The starting design is an 88-residue minibinder built from β-strands, which sits with its first strand paired against a strand of the target, a bacterial protein annotated as an MFS transporter (the sequence may cover only one domain). Every complex described here is a model, and every outcome a prediction drawn from such models rather than a measurement.

Target sequence: MTSIAVVKKKGEVTIAADSLTKWGSGKESAQYIVNSSKILKIADNYVAIAGNATFKLILADYFQNITDIKLSNVNEIFSTWNTMHSELKKKYYLNAEEDKDDSIESTRIDTLIANQYGIFGVSGHRTVQEFSKFYAYGSGSDYALGCLWSTYNDDRLSSQQLGKLAIEAAAEFDDATGLPIDCHTITII

Starting design: SKVELYVMVRMDEKNARVIMGINGAQRIVDITVEEGVKRIRLGDDDVTIRKSPKQVTIIIESDKYIITIVVNLQKDGSLKAKMDRKDN

Predicted complex (target, then binder):
């Protein structure tokens, strides 16, 4: 489980995520395997995923050899996600659930994207949105959204401070969200 | 009992990459046809991965179940898979 948030304010965007790793991919090789951040850097974009931690690895694998990744607006993100899902369905075997008939298409995977063009979300059915101020996904998202709703207009708070507050609020009340916070801030154009 | 299982396989006739998540534990395994077989421990599971030119077999074993996934490379380059589970 995961809590992730994006904030756009005063010419900056911030993407933030919690760091709770209950299952830790490094348990068998703890000395040399470090749990990755829940935030991927894909070219000039930061991408965070809520819902399925293994899907982060699938995204990283998919994008690792793609040149000219286009995530600058809603239309480009929609096209890129549709192409990715088509390739995954055609050229890869995927099993998304322990119930053996489930597919990747039935698994709820919510994605936040932050880059120099703004903040965006992709919901599990490939609904793509650009957010004007902020949004959050994950098990603690309601707590993060409530926090951001109440604090966003405080001119003393930067996008980075708001992103950290959002994840702290989620960590306080959601058992599947935990510190420390990983975050990245980008100046928008 | 429930098993959280996510498996992605991509392959050609020489190489395969298996990305798997089993009950929260995660691993990437690269295997070649020359290597033939790799065995790993992932969480509470023993995982055996076999690669032949047109097939990847993944066997996941614990004290509670055995899961077998067979992934076949088709002539058109697509993958088709069969999964079977036996509970203990």
């Amino acid at each position: 489980m995961t809590s992730i948030a994006v904030v756009k304010k005063k010419g900056e965007v911030t993407i933030a995520a919690d760091s709770l790793t209950k299952w830790g991919s490094g348990k068998e090789s703890a000395q040399y395997i470090v749990n990755s951040s829940k935030i991927l850097k894909i070219a000039d974009n930061y991408v965070a995923i809520a819902g399925n931690a293994t899907f982060k690895l699938i995204l990283a694998d998919y994008f690792q050899n793609i040149t000219d990744i286009k995530l600058s607006n809603v239309n480009e993100i929609f096209s890129t996600w549709n192409t990715m899902h088509s390739e995954l369905k055609k050229k890869y075997y995927l099993n998304a659930e322990e119930d053996k008939d489930d597919s990747i298409e039935s698994t709820r995977i919510d994605t936040l994207i932050a880059n120099q063009y703004g903040i965006f979300g992709v919901s599990g059915h490939r609904t793509v949105q650009e957010f004007s101020k902020f949004y959050a996904y994950g098990s603690g998202s309601d707590y993060a959204l409530g926090c951001l709703w109440s604090t966003y207009n405080d001119d003393r708070l930067s996008s980075q401070q708001l992103g950290k507050l959002a994840i702290e609020a989620a960590a306080e009340f959601d058992d599947a969200t935990g510190l420390p916070i990983d975050c990245h801030t980008i100046t928008i154009i | 009992s429930k098993v959280e299982l996510y498996v992605m396989v991509r392959m050609d006739e020489k190489n395969a990459r298996v990305i798997m998540g089993i009950n929260g534990a995660q691993r990437i395994v690269d295997i070649t046809v020359e290597e033939g077989v790799k065995r790993i421990r992932l969480g509470d599971d023993d995982v055996t991965i076999r690669k032949s030119p047109k097939q990847v077999t993944i066997i996941i074993e614990s004290d509670k179940y055995i899961i077998t996934i067979v992934v076949n490379l088709q002539k058109d380059g697509s993958l088709k898979a069969k999964m079977d589970r036996k509970d203990n």

Binder V7 and V9 make backbone hydrogen bonds with target N95 and Y93. Binder Y6, M8, I19 and Q26 cover a helical surface that includes target A53, T54, L57 and I58, while binder R10 and R17 form salt bridges with target D61. Binder I69, V71 and A81 gather around target Y93. Each design below edits the best binder so far, called the parent sequence, and edits are carried forward only where stated.

The first design combines L5Q, at a first-strand leucine that grazes target N95, A96 and E97, with D45P, at a fifth-strand aspartate without stable target contact. It is strongly disfavored by the calculation, and the binder cannot be placed reliably. Proline may disrupt its strand, or glutamine may suit the fold less well than leucine; the two effects are not separated.

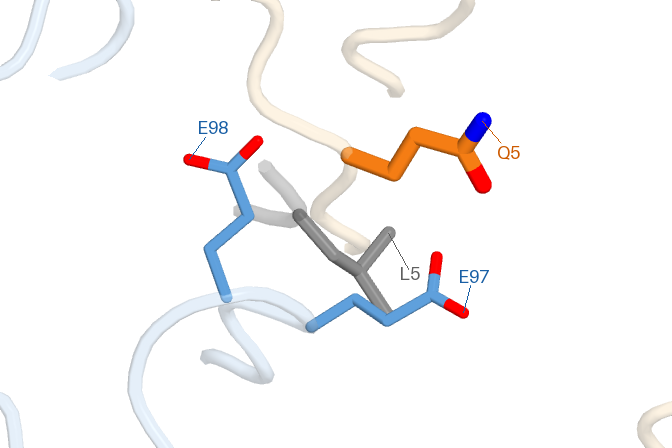
L5Q near target E97 and E98, with the old side chain in gray, the new one in orange and target residues in blue. These views use one predicted model apiece and draw its polar contacts as dashes; the discussion ignores those that don't recur across predictions.

I69E puts an acid in place of a seventh-strand isoleucine that rests against target Y93. Predicted binding is essentially unchanged. The glutamate contacts and hydrogen-bonds to target Y93 and N95, which may just repay the cost of taking a charge out of water.

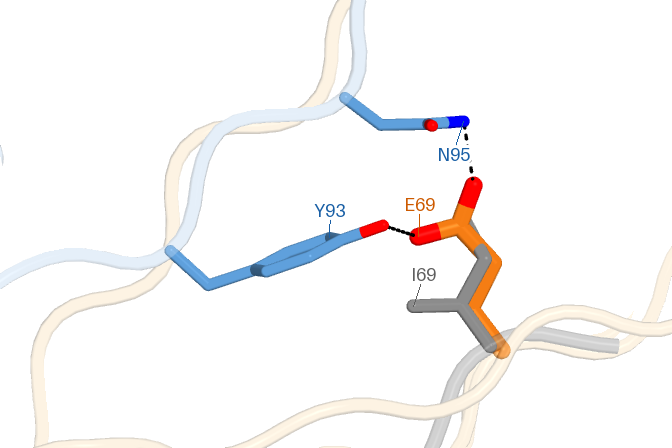
I69E beside target Y93 and N95.

In the third strand, Q26D replaces a glutamine lying against target A53 and L57. Predicted binding is sharply reduced, and no dependable arrangement of the complex emerges. A short, charged side chain probably suits this nonpolar patch poorly.

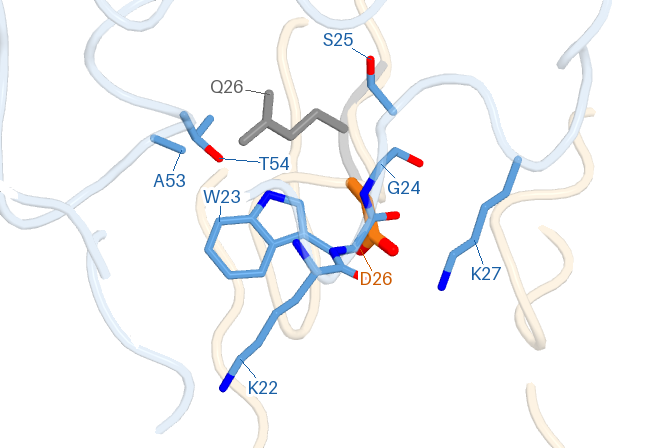
Q26D, laid onto the earlier design's pose, with target K22, W23, A53 and T54.

R27K changes a third-strand arginine with no lasting target contact, while A81G removes an eighth-strand methyl group that touches target Y93. The predicted effect is positive, and both edits enter the parent sequence. Binder K27 also stays off the target, G81 only brushes target Y93, and binder V7 loses its contact with that ring. These contacts do not by themselves explain the gain.

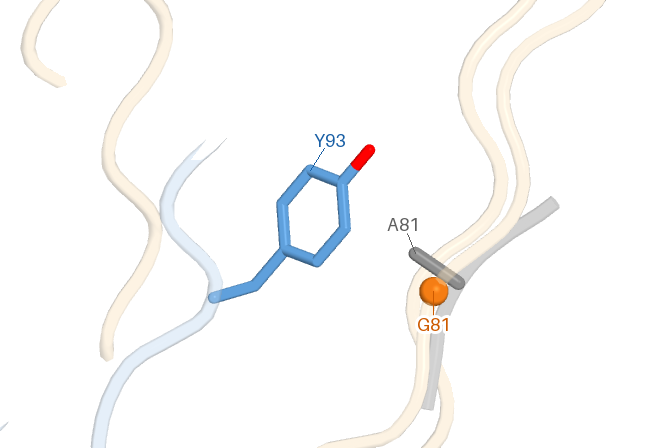
A81G next to target Y93.

G81A restores the methyl group where glycine skims target Y93, leaving binder K27 in place. This design is expected to be a weaker binder, although the alanine again meets the ring. The comparison isolates a preference for glycine, which perhaps gives the tyrosine or the binder's strand room to settle.

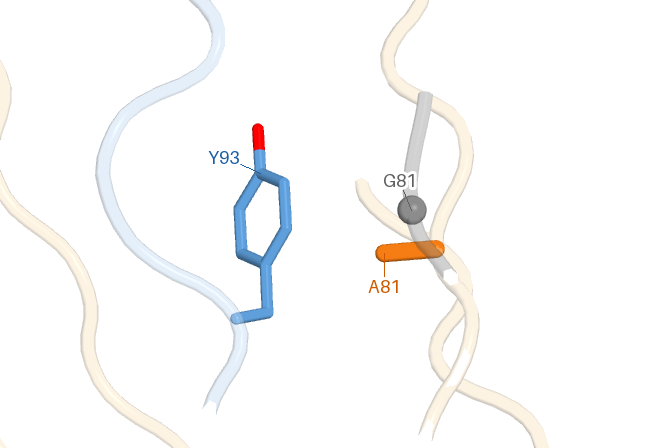
G81A next to target Y93.

V71I enlarges a seventh-strand valine that has no consistent target contact in this parent sequence, and M83N replaces an eighth-strand methionine lying against target N95 and E97. The calculation shows no clear preference. The isoleucine reaches target Y92 and the asparagine target L94, so new contacts may offset those given up.

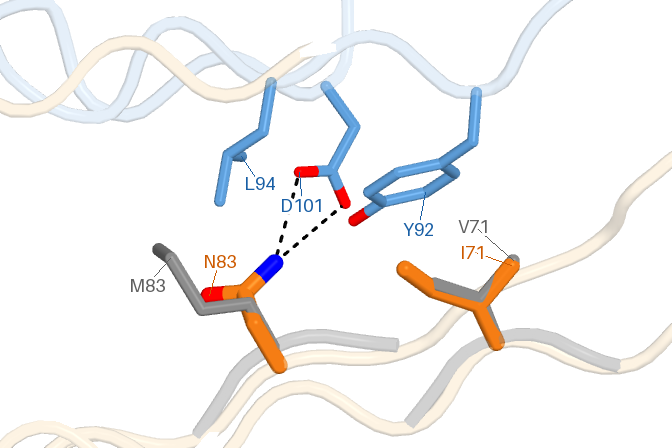
M83N and V71I with target Y92, L94 and D101, the old binder laid onto the new pose.

I28Q alters a third-strand isoleucine that contacts target L57, and I69V shortens one that currently makes no stable target contact. The pair is computed to be unfavorable. The valine meets target Y93, but the glutamine leaves the interface. Lost nonpolar cover for target L57 is a plausible cause, though neither edit is tested alone.

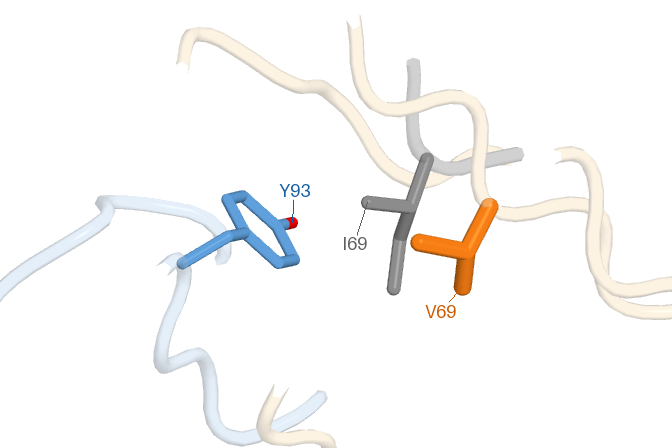
I69V beside target Y93.

G21S, in the second strand, is combined with G81A; the two glycines lightly touch target T54 and Y93, respectively. The predicted effect is strongly negative, with no trustworthy placement of the binder. Since G81A alone costs less, the serine probably adds a penalty, perhaps through crowding near the target helix.

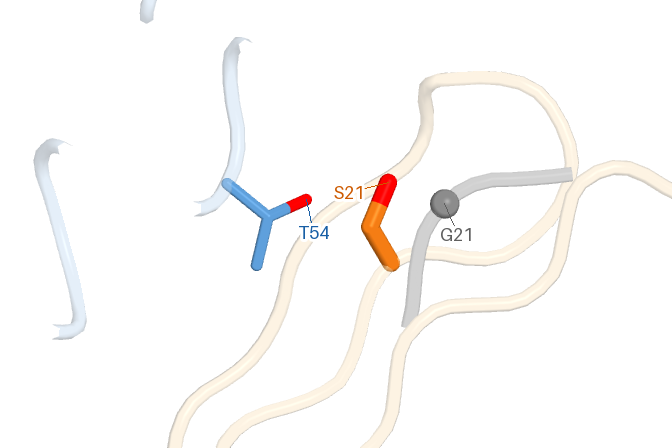
G21S near target T54.

Y6M exchanges a first-strand tyrosine, which lies on target N52 and T54, for methionine. Predicted binding is improved, and the edit is carried forward. Methionine keeps both contacts and adds target F55 and I58, while binder Q26 gains a hydrogen bond to target T54. A flexible nonpolar chain seems to reach hydrophobic surface that the rigid ring does not.

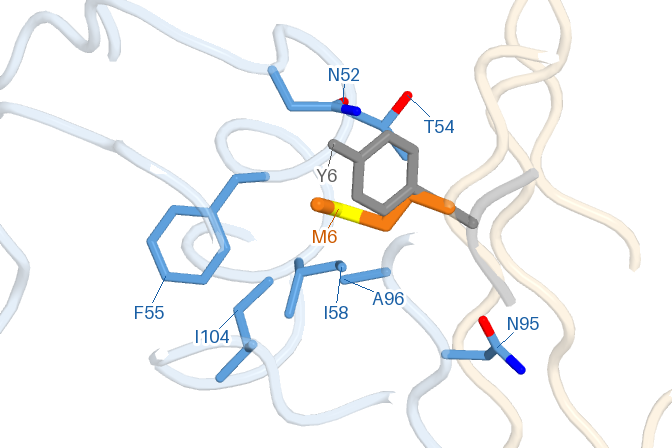
Y6M among target N52, T54, F55 and I58.

R17E reverses the charge of the second-strand arginine that pairs with target D61. The calculation disfavors it. The salt bridge gives way to two neighboring acids, whose repulsion is the likely cause; binder Q26 also loses its hydrogen bonds to target A53 and T54.

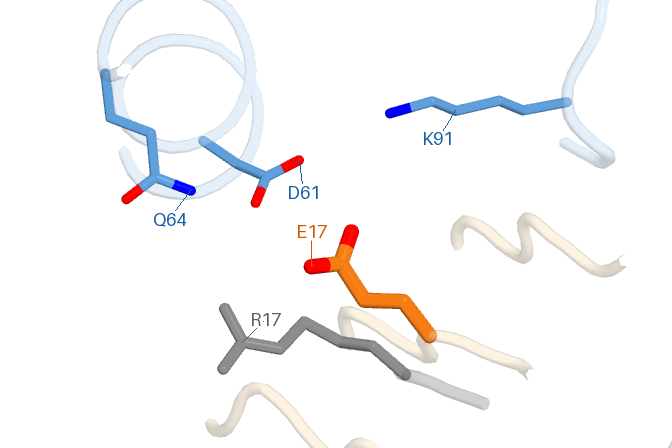
R17E with target D61, Q64 and K91.

G24Y places a ring on a loop glycine whose backbone hydrogen-bonds to target W23. Predicted binding is reduced. The tyrosine rests against target W23 instead, and although binder E4, R17 and A25 gain contacts, binder Q26 loses its hydrogen bonds and its hold on target L57. The loop may need glycine's small size or flexibility to seat the adjoining strand.

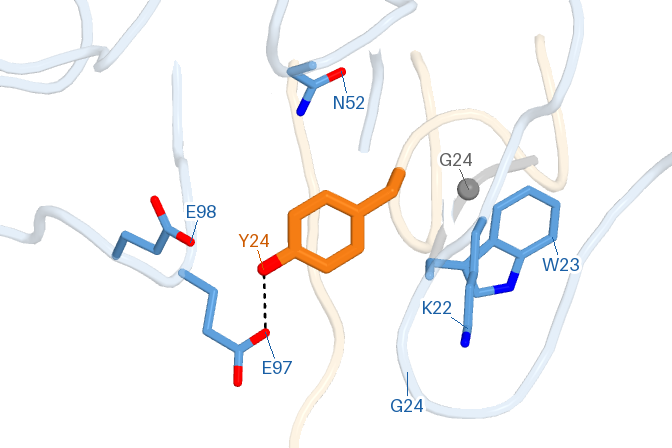
G24Y with target W23 and nearby K22, N52, E97 and E98.

V71M lengthens a valine that now contacts target Y93. The predicted effect is about neutral. Methionine makes no lasting target contact, binder V9 slips off the ring of target Y93, and binder Q26 loses its hydrogen bonds. A new salt bridge from binder R85 to target E97 may compensate.

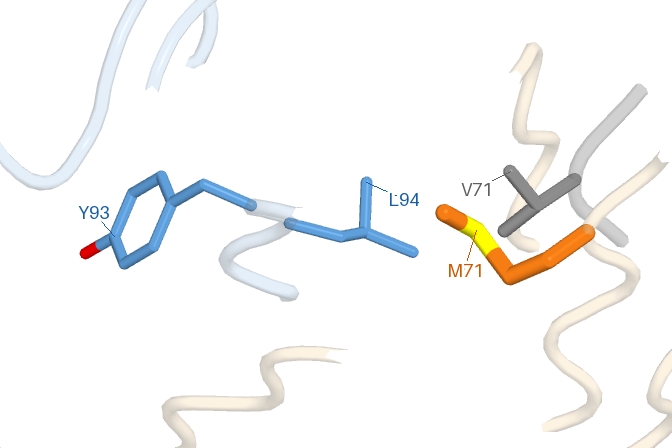
V71M near target Y93 and L94.

V9L enlarges the first-strand valine that both pairs with and leans on target Y93, and R85T removes an eighth-strand arginine salt-bridged to target E98. A weaker binder is expected. Leucine preserves the valine's contacts, whereas threonine falls away from the target, and binder Q26 loses its bond to target T54. The missing salt bridge may matter, but leucine's added bulk cannot be excluded.

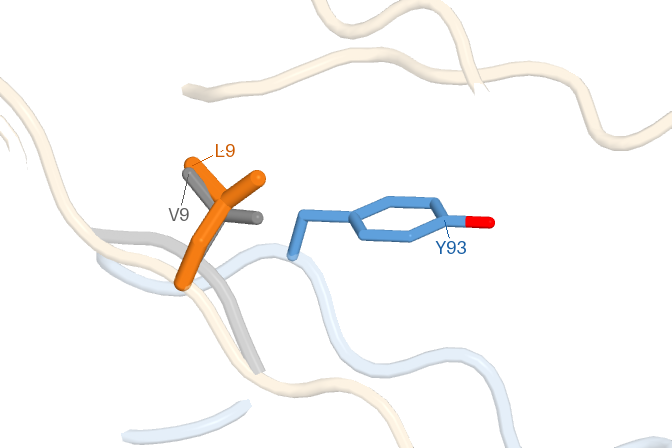
V9L against target Y93.

M20H replaces a second-strand methionine in only glancing contact with target T54. It is computed to be highly unfavorable. Histidine touches the target just as lightly, but binder I19 loses target I58 and D61, and binder Q26 loses its bond to target A53. The methionine may support the sheet that holds these residues in position.

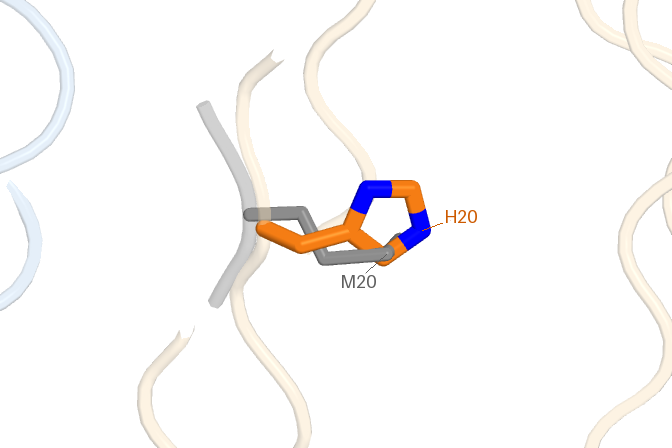
M20H, with no target residue close enough to be drawn.

Q26L substitutes leucine for the glutamine that contacts target A53 and L57 and hydrogen-bonds to target T54 and the A53 backbone. Predicted binding is about the same. Leucine lies against all three residues without hydrogen bonds. Taken with Q26D, this suggests that covering the patch with an uncharged side chain matters more than those bonds.

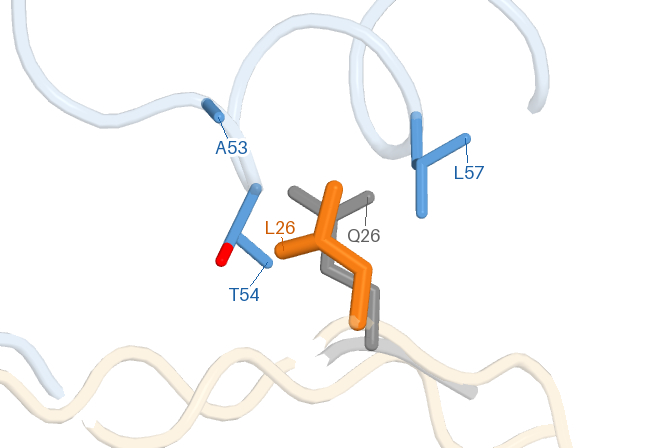
Q26L against target A53, T54 and L57.

R17T removes the arginine bridging to target D61, alongside I67L at a seventh-strand position without stable target contact. The pair is neither favored nor disfavored. Threonine only grazes target D61, leucine does likewise at target E98, and binder Q26 loses its hydrogen bonds. Unless I67L compensates, the salt bridge appears dispensable, which supports repulsion as the problem with R17E.

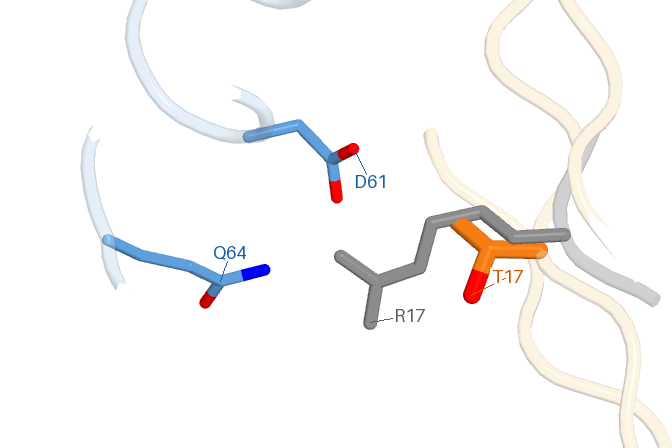
R17T near target D61 and Q64.

M6S shortens the methionine spanning target N52, T54, F55 and I58. The predicted effect is negative. Serine hydrogen-bonds to target N52 and still touches T54 but, like tyrosine, misses F55 and I58. Reaching that hydrophobic pair is probably what distinguishes methionine.

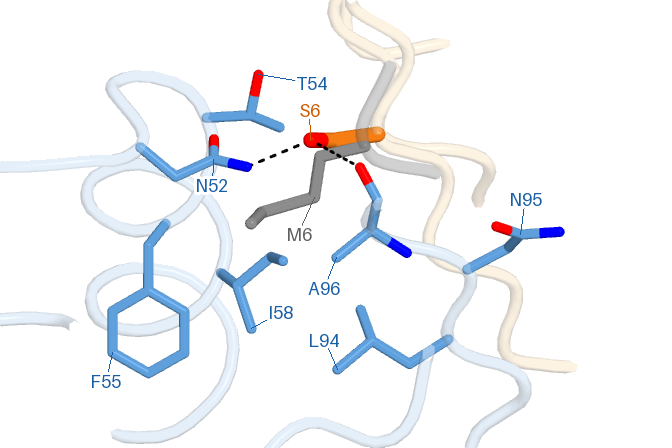
M6S among target N52, T54, F55 and I58.

S78N extends an eighth-strand serine that scarcely reaches target K90. The edit is favored by the calculation and is retained. Asparagine lies against target K90 and hydrogen-bonds to target K91, although binder L79 loses contact with target Y93. The longer polar side chain likely spans a gap that serine cannot.

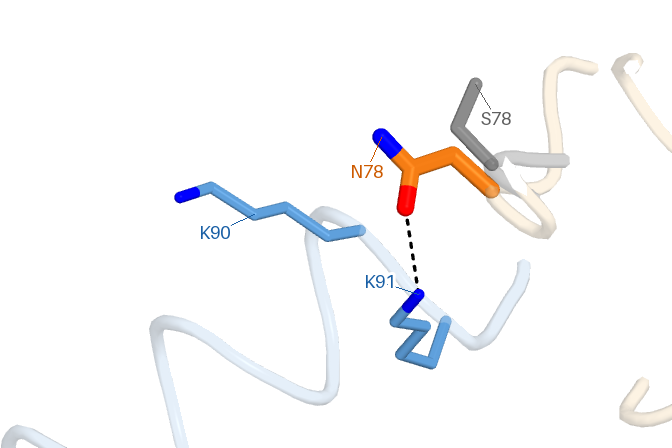
S78N beside target K90 and K91.

The best design of the series carries Y6M, R27K, S78N and A81G. It is expected to be a much stronger binder than the starting design, and its interface is modeled with confidence.

Final design: SKVELMVMVRMDEKNARVIMGINGAQKIVDITVEEGVKRIRLGDDDVTIRKSPKQVTIIIESDKYIITIVVNLQKDGNLKGKMDRKDN

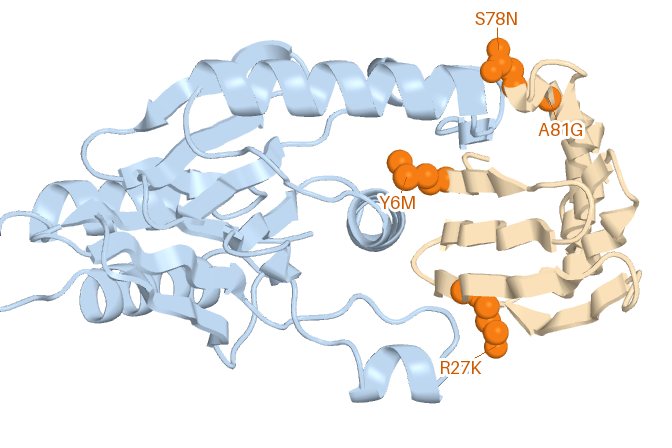
The final complex, with the target in pale blue, the binder in pale orange and side chains that differ from the start as orange spheres.

Against this target, the predictions favor a binder whose backbone pairs with target N95, Y93 and K90 through positions 7, 9 and 79, and whose nonpolar side chains cover the helical surface: a flexible methionine at position 6 for target F55 and I58, supported by binder M8 and I19. They prefer glycine at binder position 81 beside target Y93, and asparagine at 78 beside target K90 and K91. Binder position 26 accepts glutamine or leucine, and 69 and 71 tolerate some variation. Binder R10 and R17 complement target D61, although R17 appears replaceable by a neutral residue.

The predictions disfavor acids at binder positions 17 and 26, serine at 6, histidine at 20 and a bulky ring at 24. Less certainly, because the edits come in pairs, they also argue for keeping binder G21, I28 and R85, and for keeping proline out of the strands.